Side-chain replacements in an antibody against a clostridial cytoskeletal protein

The target was a polymer-forming cytoskeletal protein from Clostridium sp.

Target sequence: MENKSDMKISGSGSISSGVYNDIKISGSGGILGDVDCNDIKISGSASCKGEIKANNLKVSGSSSFYKDVEVKEFLKIM

Starting antibody Fv, numbered sequentially along each chain: VH: EVKLVESGGDLVKPGGSLKLSCAASGFTFGALQMSWVRQTPDKRLEWVATIIVQFDSTYYPDSVKGRFTISRDNAKNTLYLQIDSLKSEDTAIYFCARLSHRDNGRYWGQGTSVTVSS VL: DIVMTQSPATLSVTPGDRVSLSCRASQTVDYDVHWYQQKSHESPRLLIKFATTRASGIPSRFSGSGSGSDFTLSINSVEPEDVGVYYCQNDYDGKMTFGGGTKLEIK

Every structure and effect described here came from computed predictions rather than measurements.

The first step put aspartate in place of VL Gly94, which grazed target Tyr66 from CDR-L3. With this replacement, the binder's predicted affinity fell. The variant could not be placed reliably on the target, so no contacts explained the loss, though a charged side chain may have fitted poorly where there had been none.

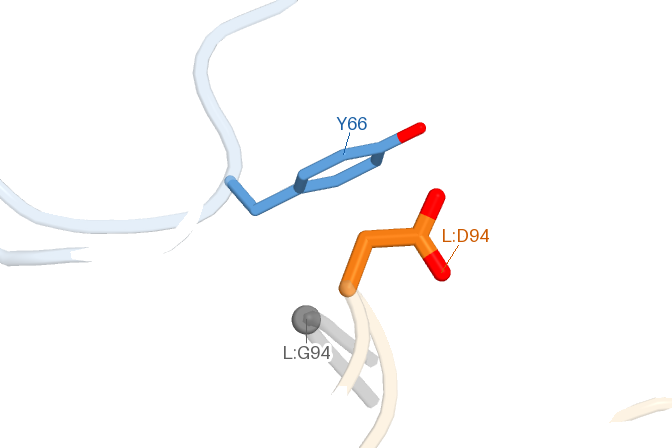
Aspartate in place of VL Gly94, laid onto the earlier pose near target Tyr66, with the old residue gray, the new orange and the target blue. Each close-up shows one of several predicted models, with close polar atoms joined by dashes; the discussion ignores those that don't recur across predictions.

The second step tried glutamate in place of VH Gln33, a CDR-H1 residue with a backbone hydrogen bond to target Asp68. Were it adopted, the target would be expected to be held more weakly. No dependable binding arrangement emerged. Glutamate is shaped like glutamine but negatively charged, so repulsion from target Asp68 was a plausible cause.

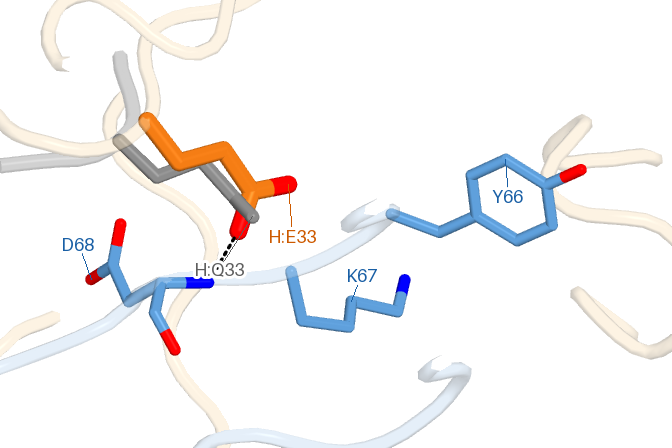
Glutamate in place of VH Gln33, with target Tyr66, Lys67 and Asp68.

Next came valine in place of VH Ile52, which rested against target Tyr66 and Lys67 from CDR-H2. In this variant, predicted recognition was about equal to that of the baseline, the best design so far. Valine kept both contacts, suggesting that a slightly shorter branched side chain sufficed, but it was not carried forward.

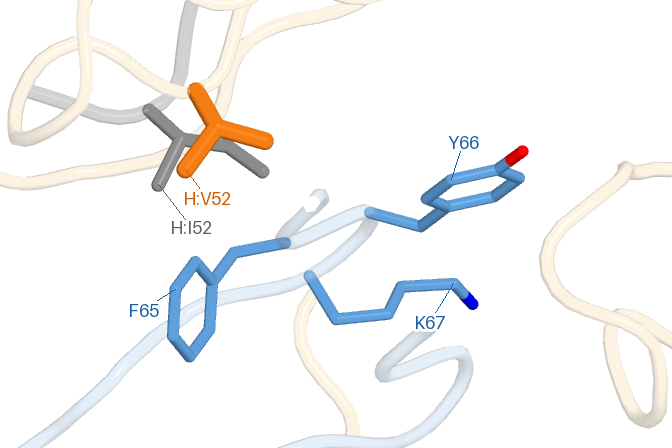
Valine in place of VH Ile52, with target Phe65, Tyr66 and Lys67.

The fourth step put phenylalanine in place of VH Tyr59, another CDR-H2 residue lying against target Tyr66. Against the target, the variant was predicted to perform on par with the baseline. Phenylalanine made no lasting contact, so the original packing apparently contributed little at this stage. Tyrosine stayed.

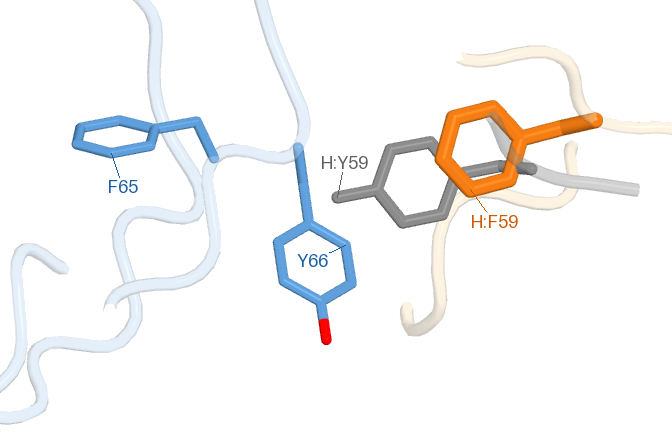
Phenylalanine in place of VH Tyr59, with target Phe65 and Tyr66.

Isoleucine in place of VH Tyr59 then removed the aromatic ring beside target Tyr66. Judged against the baseline, the modelled hold was neither firmer nor looser. Isoleucine found no steady partner, while target Lys49 gained a salt bridge with VL Asp32 and packing with VL Tyr92. These may have offset any loss, and the baseline stood.

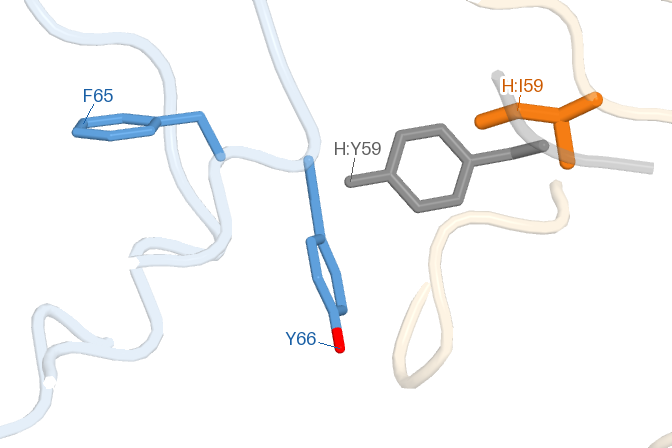
Isoleucine in place of VH Tyr59, with target Phe65 and Tyr66.

The sixth step placed isoleucine at VH His101 in CDR-H3, where histidine lay against target Glu51 and made a backbone hydrogen bond to it. Through this change, computed affinity dropped. The complex was too uncertain to interpret, although a purely hydrophobic side chain was probably a poor neighbor for the carboxylate.

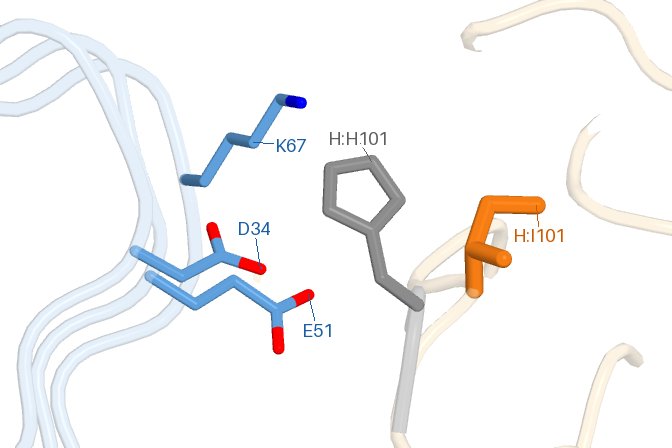
Isoleucine in place of VH His101, with target Asp34, Glu51 and Lys67.

The seventh step put arginine in place of VH Gln33, the backbone partner of target Asp68. With arginine adopted, the target was predicted to be held more tightly, and this became the baseline. Arginine preserved the hydrogen bond and packed against target Lys67, whose salt bridge moved from VL Asp91 to VL Asp32. The backbones of VH Ala31 and target Val69 also formed a hydrogen bond. Together with the glutamate result, this suggested that positive charge suited the neighborhood of target Asp68.

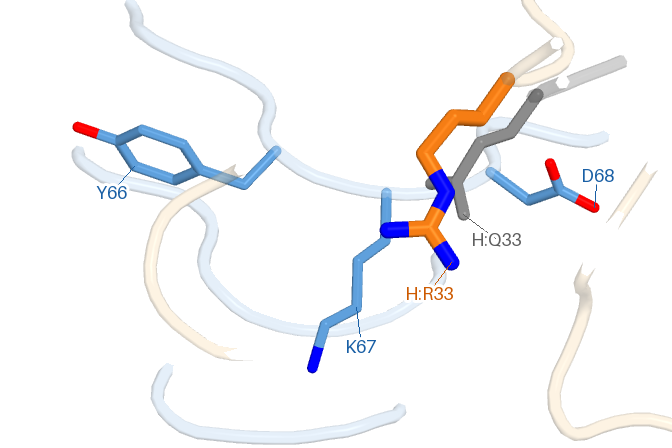
Arginine in place of VH Gln33, with target Tyr66, Lys67 and Asp68.

Isoleucine was then tried in place of VH Arg102. This CDR-H3 arginine formed salt bridges with target Asp36 and Glu51, hydrogen-bonded to the backbone of target Val35 and leaned on target Lys53. In the variant, predicted recognition was far poorer than in the baseline, and no trustworthy placement was found. Isoleucine could supply neither the charge nor the side-chain hydrogen bonds that this acidic patch seemed to require.

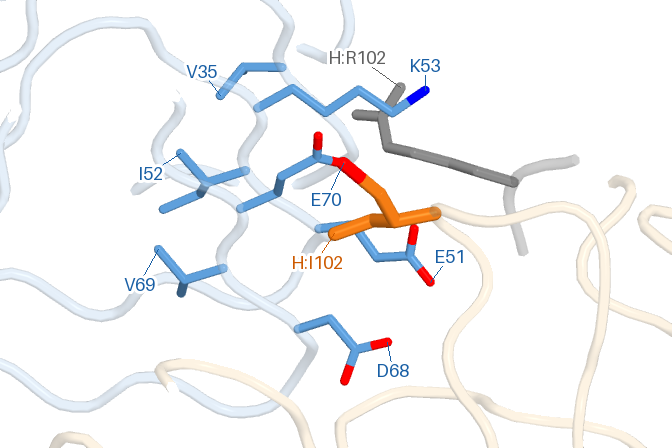
Isoleucine in place of VH Arg102, with target Val35, Glu51 and Lys53.

The ninth step put histidines in place of VH Gln54, which touched target Leu75, and VH Phe55, which lay on target Phe65, Val69 and Ile77. The variant's computed performance matched the baseline, and it was not kept. The antibody shifted: VH His54 hydrogen-bonded to the backbone of target Gly61 and met target Ser62, Ser63 and Ile77, while VH His55 hydrogen-bonded to target Ser62. The CDR-H1 backbone bonds to target Asp68 and Val69 disappeared, so one set of contacts seemed to have been traded for a comparable one.

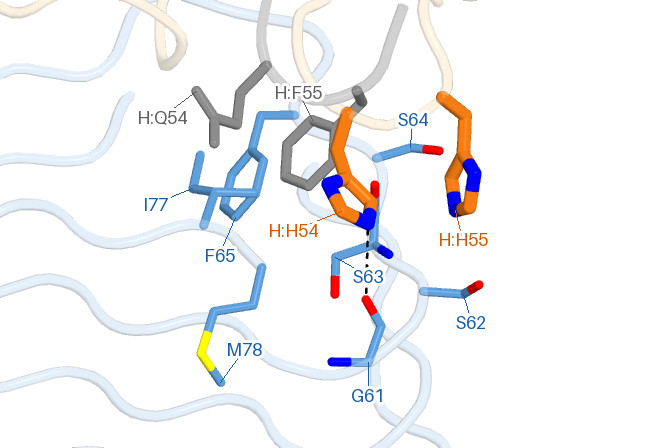
Histidines in place of VH Gln54 and Phe55, with the old binder laid onto the new pose near target Gly61, Ser62, Ser63 and Ile77.

The tenth step introduced arginine in place of VH Asp103, which had no persistent contact with the target. Relative to the baseline, the predicted hold was far looser, with no reliable structure to show why. Reversing the charge next to VH Arg102 may have disturbed the shape of CDR-H3.

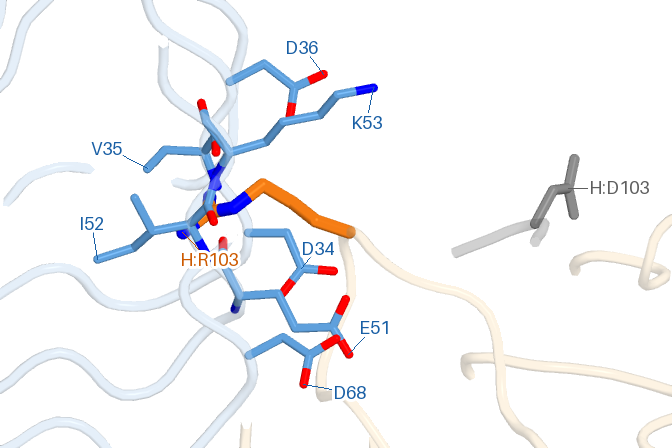
Arginine in place of VH Asp103, laid onto the earlier pose near target Asp34, Asp36, Glu51 and Lys53.

Methionine followed in place of VH Ile52, which by then touched target Phe65, Tyr66 and Lys67. With the binder so modified, predicted affinity fell sharply, and its position on the target became uncertain. Since valine had been tolerated, the site appeared to prefer a compact, beta-branched side chain to a long, flexible one.

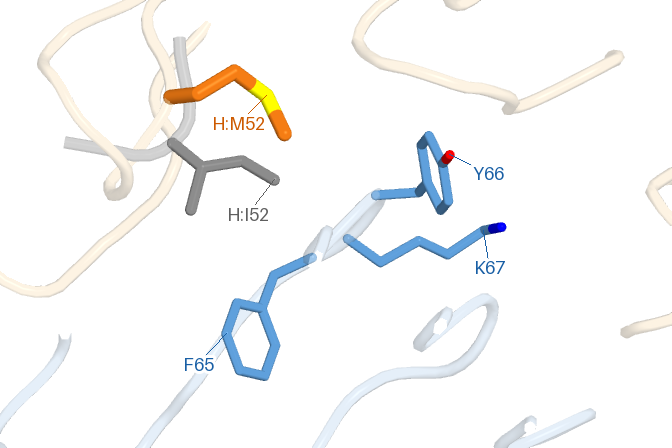
Methionine in place of VH Ile52, with target Phe65, Tyr66 and Lys67.

The twelfth step combined glutamine in place of VH Ser57, which only brushed target Phe65, with asparagine in place of VH Arg106, which had no stable target contact. With both adopted, the target was expected to be held more tightly, and the pair entered the baseline. Glutamine hydrogen-bonded to the backbone of target Ser63 and Phe65 and packed against target Ser64, while asparagine gained no partner. Reaching this strand with a longer polar side chain was a plausible benefit, but neither replacement was tested alone.

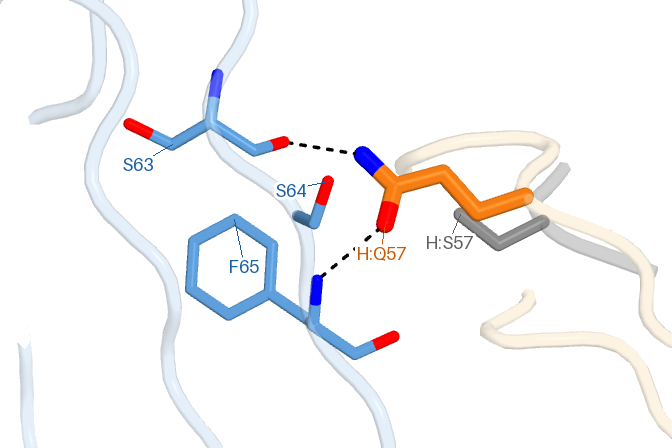
Glutamine in place of VH Ser57, with target Ser63, Ser64 and Phe65.

Valine was next put in place of VH Phe55, whose ring now contacted target Val59, Phe65, Val69 and Ile77. In this variant, predicted recognition was greatly improved, making it the new baseline. Valine retained all these partners except target Val59. VH Ile52 now reached target Val69 and VH Ala31 met target Glu70, although VH Ser100 and His101 lost their hydrogen bonds to target Glu51. The smaller side chain probably let CDR-H2 settle more snugly on the hydrophobic patch.

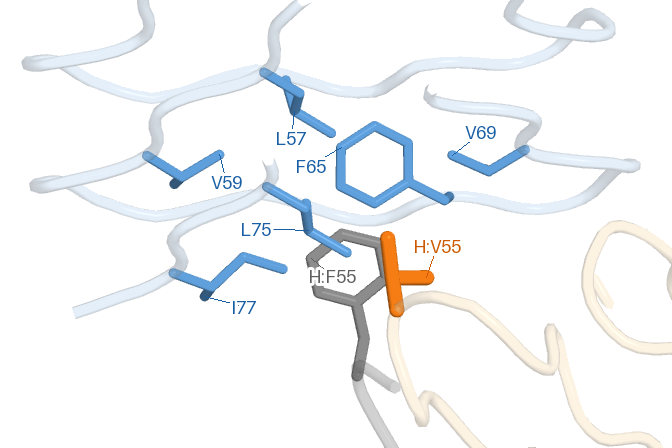
Valine in place of VH Phe55, with target Val59, Phe65, Val69 and Ile77.

The fourteenth step tried isoleucine in place of VH Leu32, which sat against target Asp68. The variant was predicted to perform worse than the baseline. Isoleucine only skimmed the aspartate, suggesting that moving the branch closer to the backbone spoiled the fit.

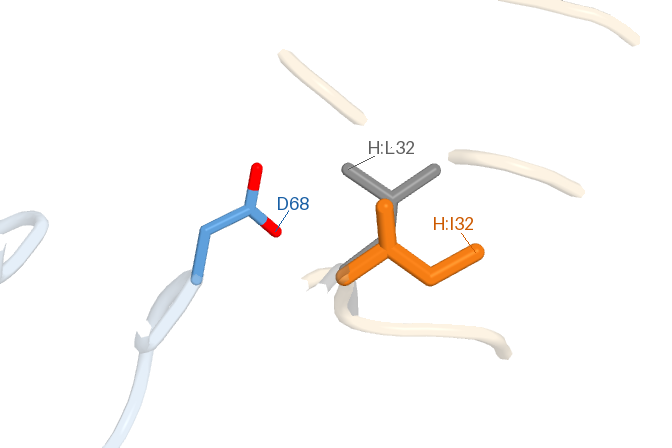
Isoleucine in place of VH Leu32, with target Asp68.

Aspartate then went in place of VH Tyr59, which now hydrogen-bonded to the backbone of target Phe65 besides touching target Tyr66. Judged against the baseline, the computed hold was looser. Aspartate made no steady contact, and among other rearrangements VH Gln57 lost its bond to target Ser63. Because phenylalanine and isoleucine had lost contact without penalty, the cause may have been the negative charge, or a greater role for tyrosine in this later baseline.

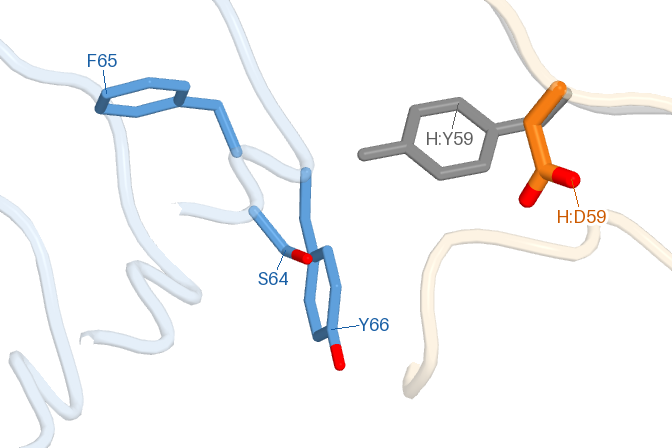
Aspartate in place of VH Tyr59, with target Ser64, Phe65 and Tyr66.

The sixteenth step paired lysine in place of VH Ala31, which touched target Glu70, with glycine in place of VH Ile52, which touched target Phe65, Tyr66, Lys67 and Val69. Through these replacements, predicted affinity fell steeply, and no credible complex was obtained. Removing a central hydrophobic side chain was a likely cost, though its effect could not be separated from that of the lysine.

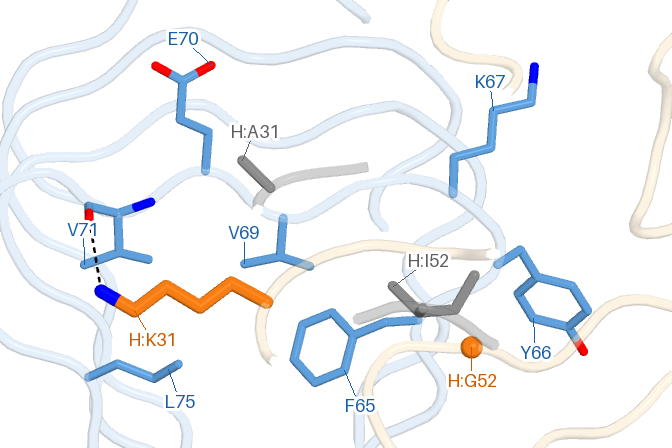
Lysine in place of VH Ala31 and glycine in place of VH Ile52, with target Phe65, Tyr66, Lys67, Val69 and Glu70.

Next came tryptophan in place of VL Asp93, a CDR-L3 residue that formed a salt bridge with target Lys49 and lay against target Tyr66. Were it adopted, the target would be held about equally tightly by prediction, so aspartate remained. Tryptophan spread over target Leu32, Ser47, Lys49 and Tyr66, and VL Asp30 took up a salt bridge with that lysine. The broader packing and substitute charge pair apparently made up for the lost bridge.

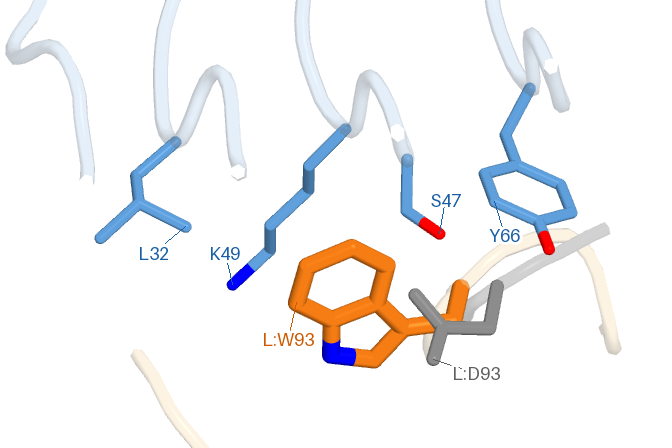
Tryptophan in place of VL Asp93, with target Leu32, Ser47, Lys49 and Tyr66.

The eighteenth step put lysine in place of VH Arg98, the salt-bridge partner of target Asp68, and leucine in place of VL Asp93, beside target Lys49 and Tyr66. In this variant, modelled recognition was far poorer than in the baseline. Lysine made no lasting contact despite its positive charge, while leucine touched both neighbors but could form no salt bridge. The tolerance for tryptophan at VL position 93 cast suspicion on the loss of arginine, but the paired change left this unproven.

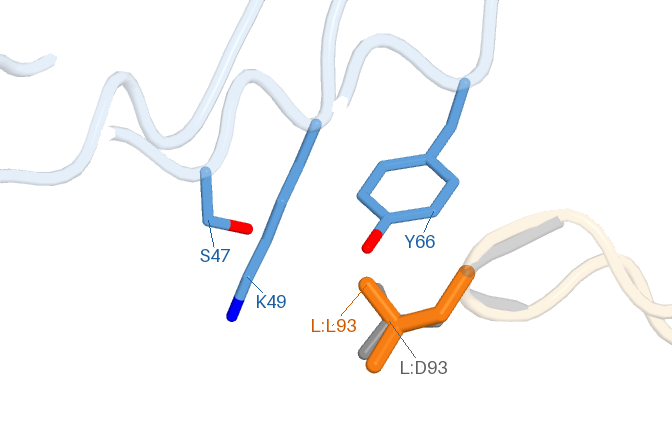
Leucine in place of VL Asp93, with target Ser47, Lys49 and Tyr66.

The best design overall came from the thirteenth step and was predicted to bind far better than the starting antibody. It carried VH Arg33, Val55, Gln57 and Asn106, with VL unchanged.

Final sequence: VH: EVKLVESGGDLVKPGGSLKLSCAASGFTFGALRMSWVRQTPDKRLEWVATIIVQVDQTYYPDSVKGRFTISRDNAKNTLYLQIDSLKSEDTAIYFCARLSHRDNGNYWGQGTSVTVSS VL: DIVMTQSPATLSVTPGDRVSLSCRASQTVDYDVHWYQQKSHESPRLLIKFATTRASGIPSRFSGSGSGSDFTLSINSVEPEDVGVYYCQNDYDGKMTFGGGTKLEIK

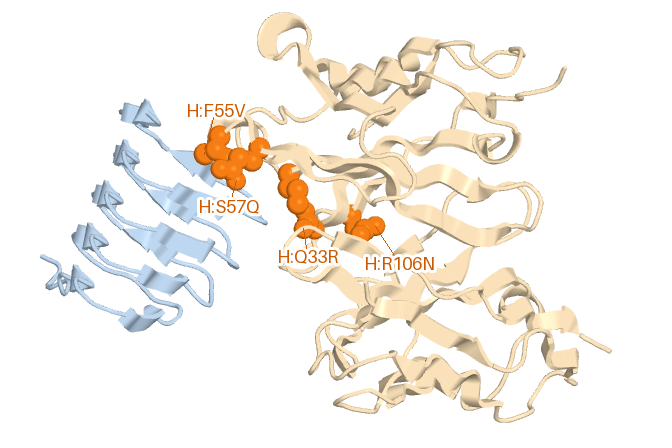
The final complex, with the target pale blue, the binder pale orange and the side chains that differ from the start as orange spheres.

The predictions favored a binder centered on the target stretch from Ser63 to Val71. Its hydrophobic patch, around target Phe65, Val69 and nearby Ile77, was best met by compact branched residues, VH Ile52 and Val55. Polar VH Gln54, Gln57 and Tyr59 hydrogen-bonded to the target backbone, although VH Gln57 was only ever tested alongside VH Asn106. Around target Asp68, the preferred residues were VH Leu32, Arg33 and Arg98, while VH Arg102 engaged the acidic loops at target Asp34 and Glu51. VL position 93, facing target Lys49 and Tyr66, accepted either aspartate or tryptophan.

The predictions disfavored acidic residues at VH positions 33 and 59 and VL position 94, isoleucine at VH positions 32, 101 and 102, methionine at VH position 52, and arginine at VH position 103. Paired replacements that removed VH Ile52 or Arg98 were also strongly disfavored.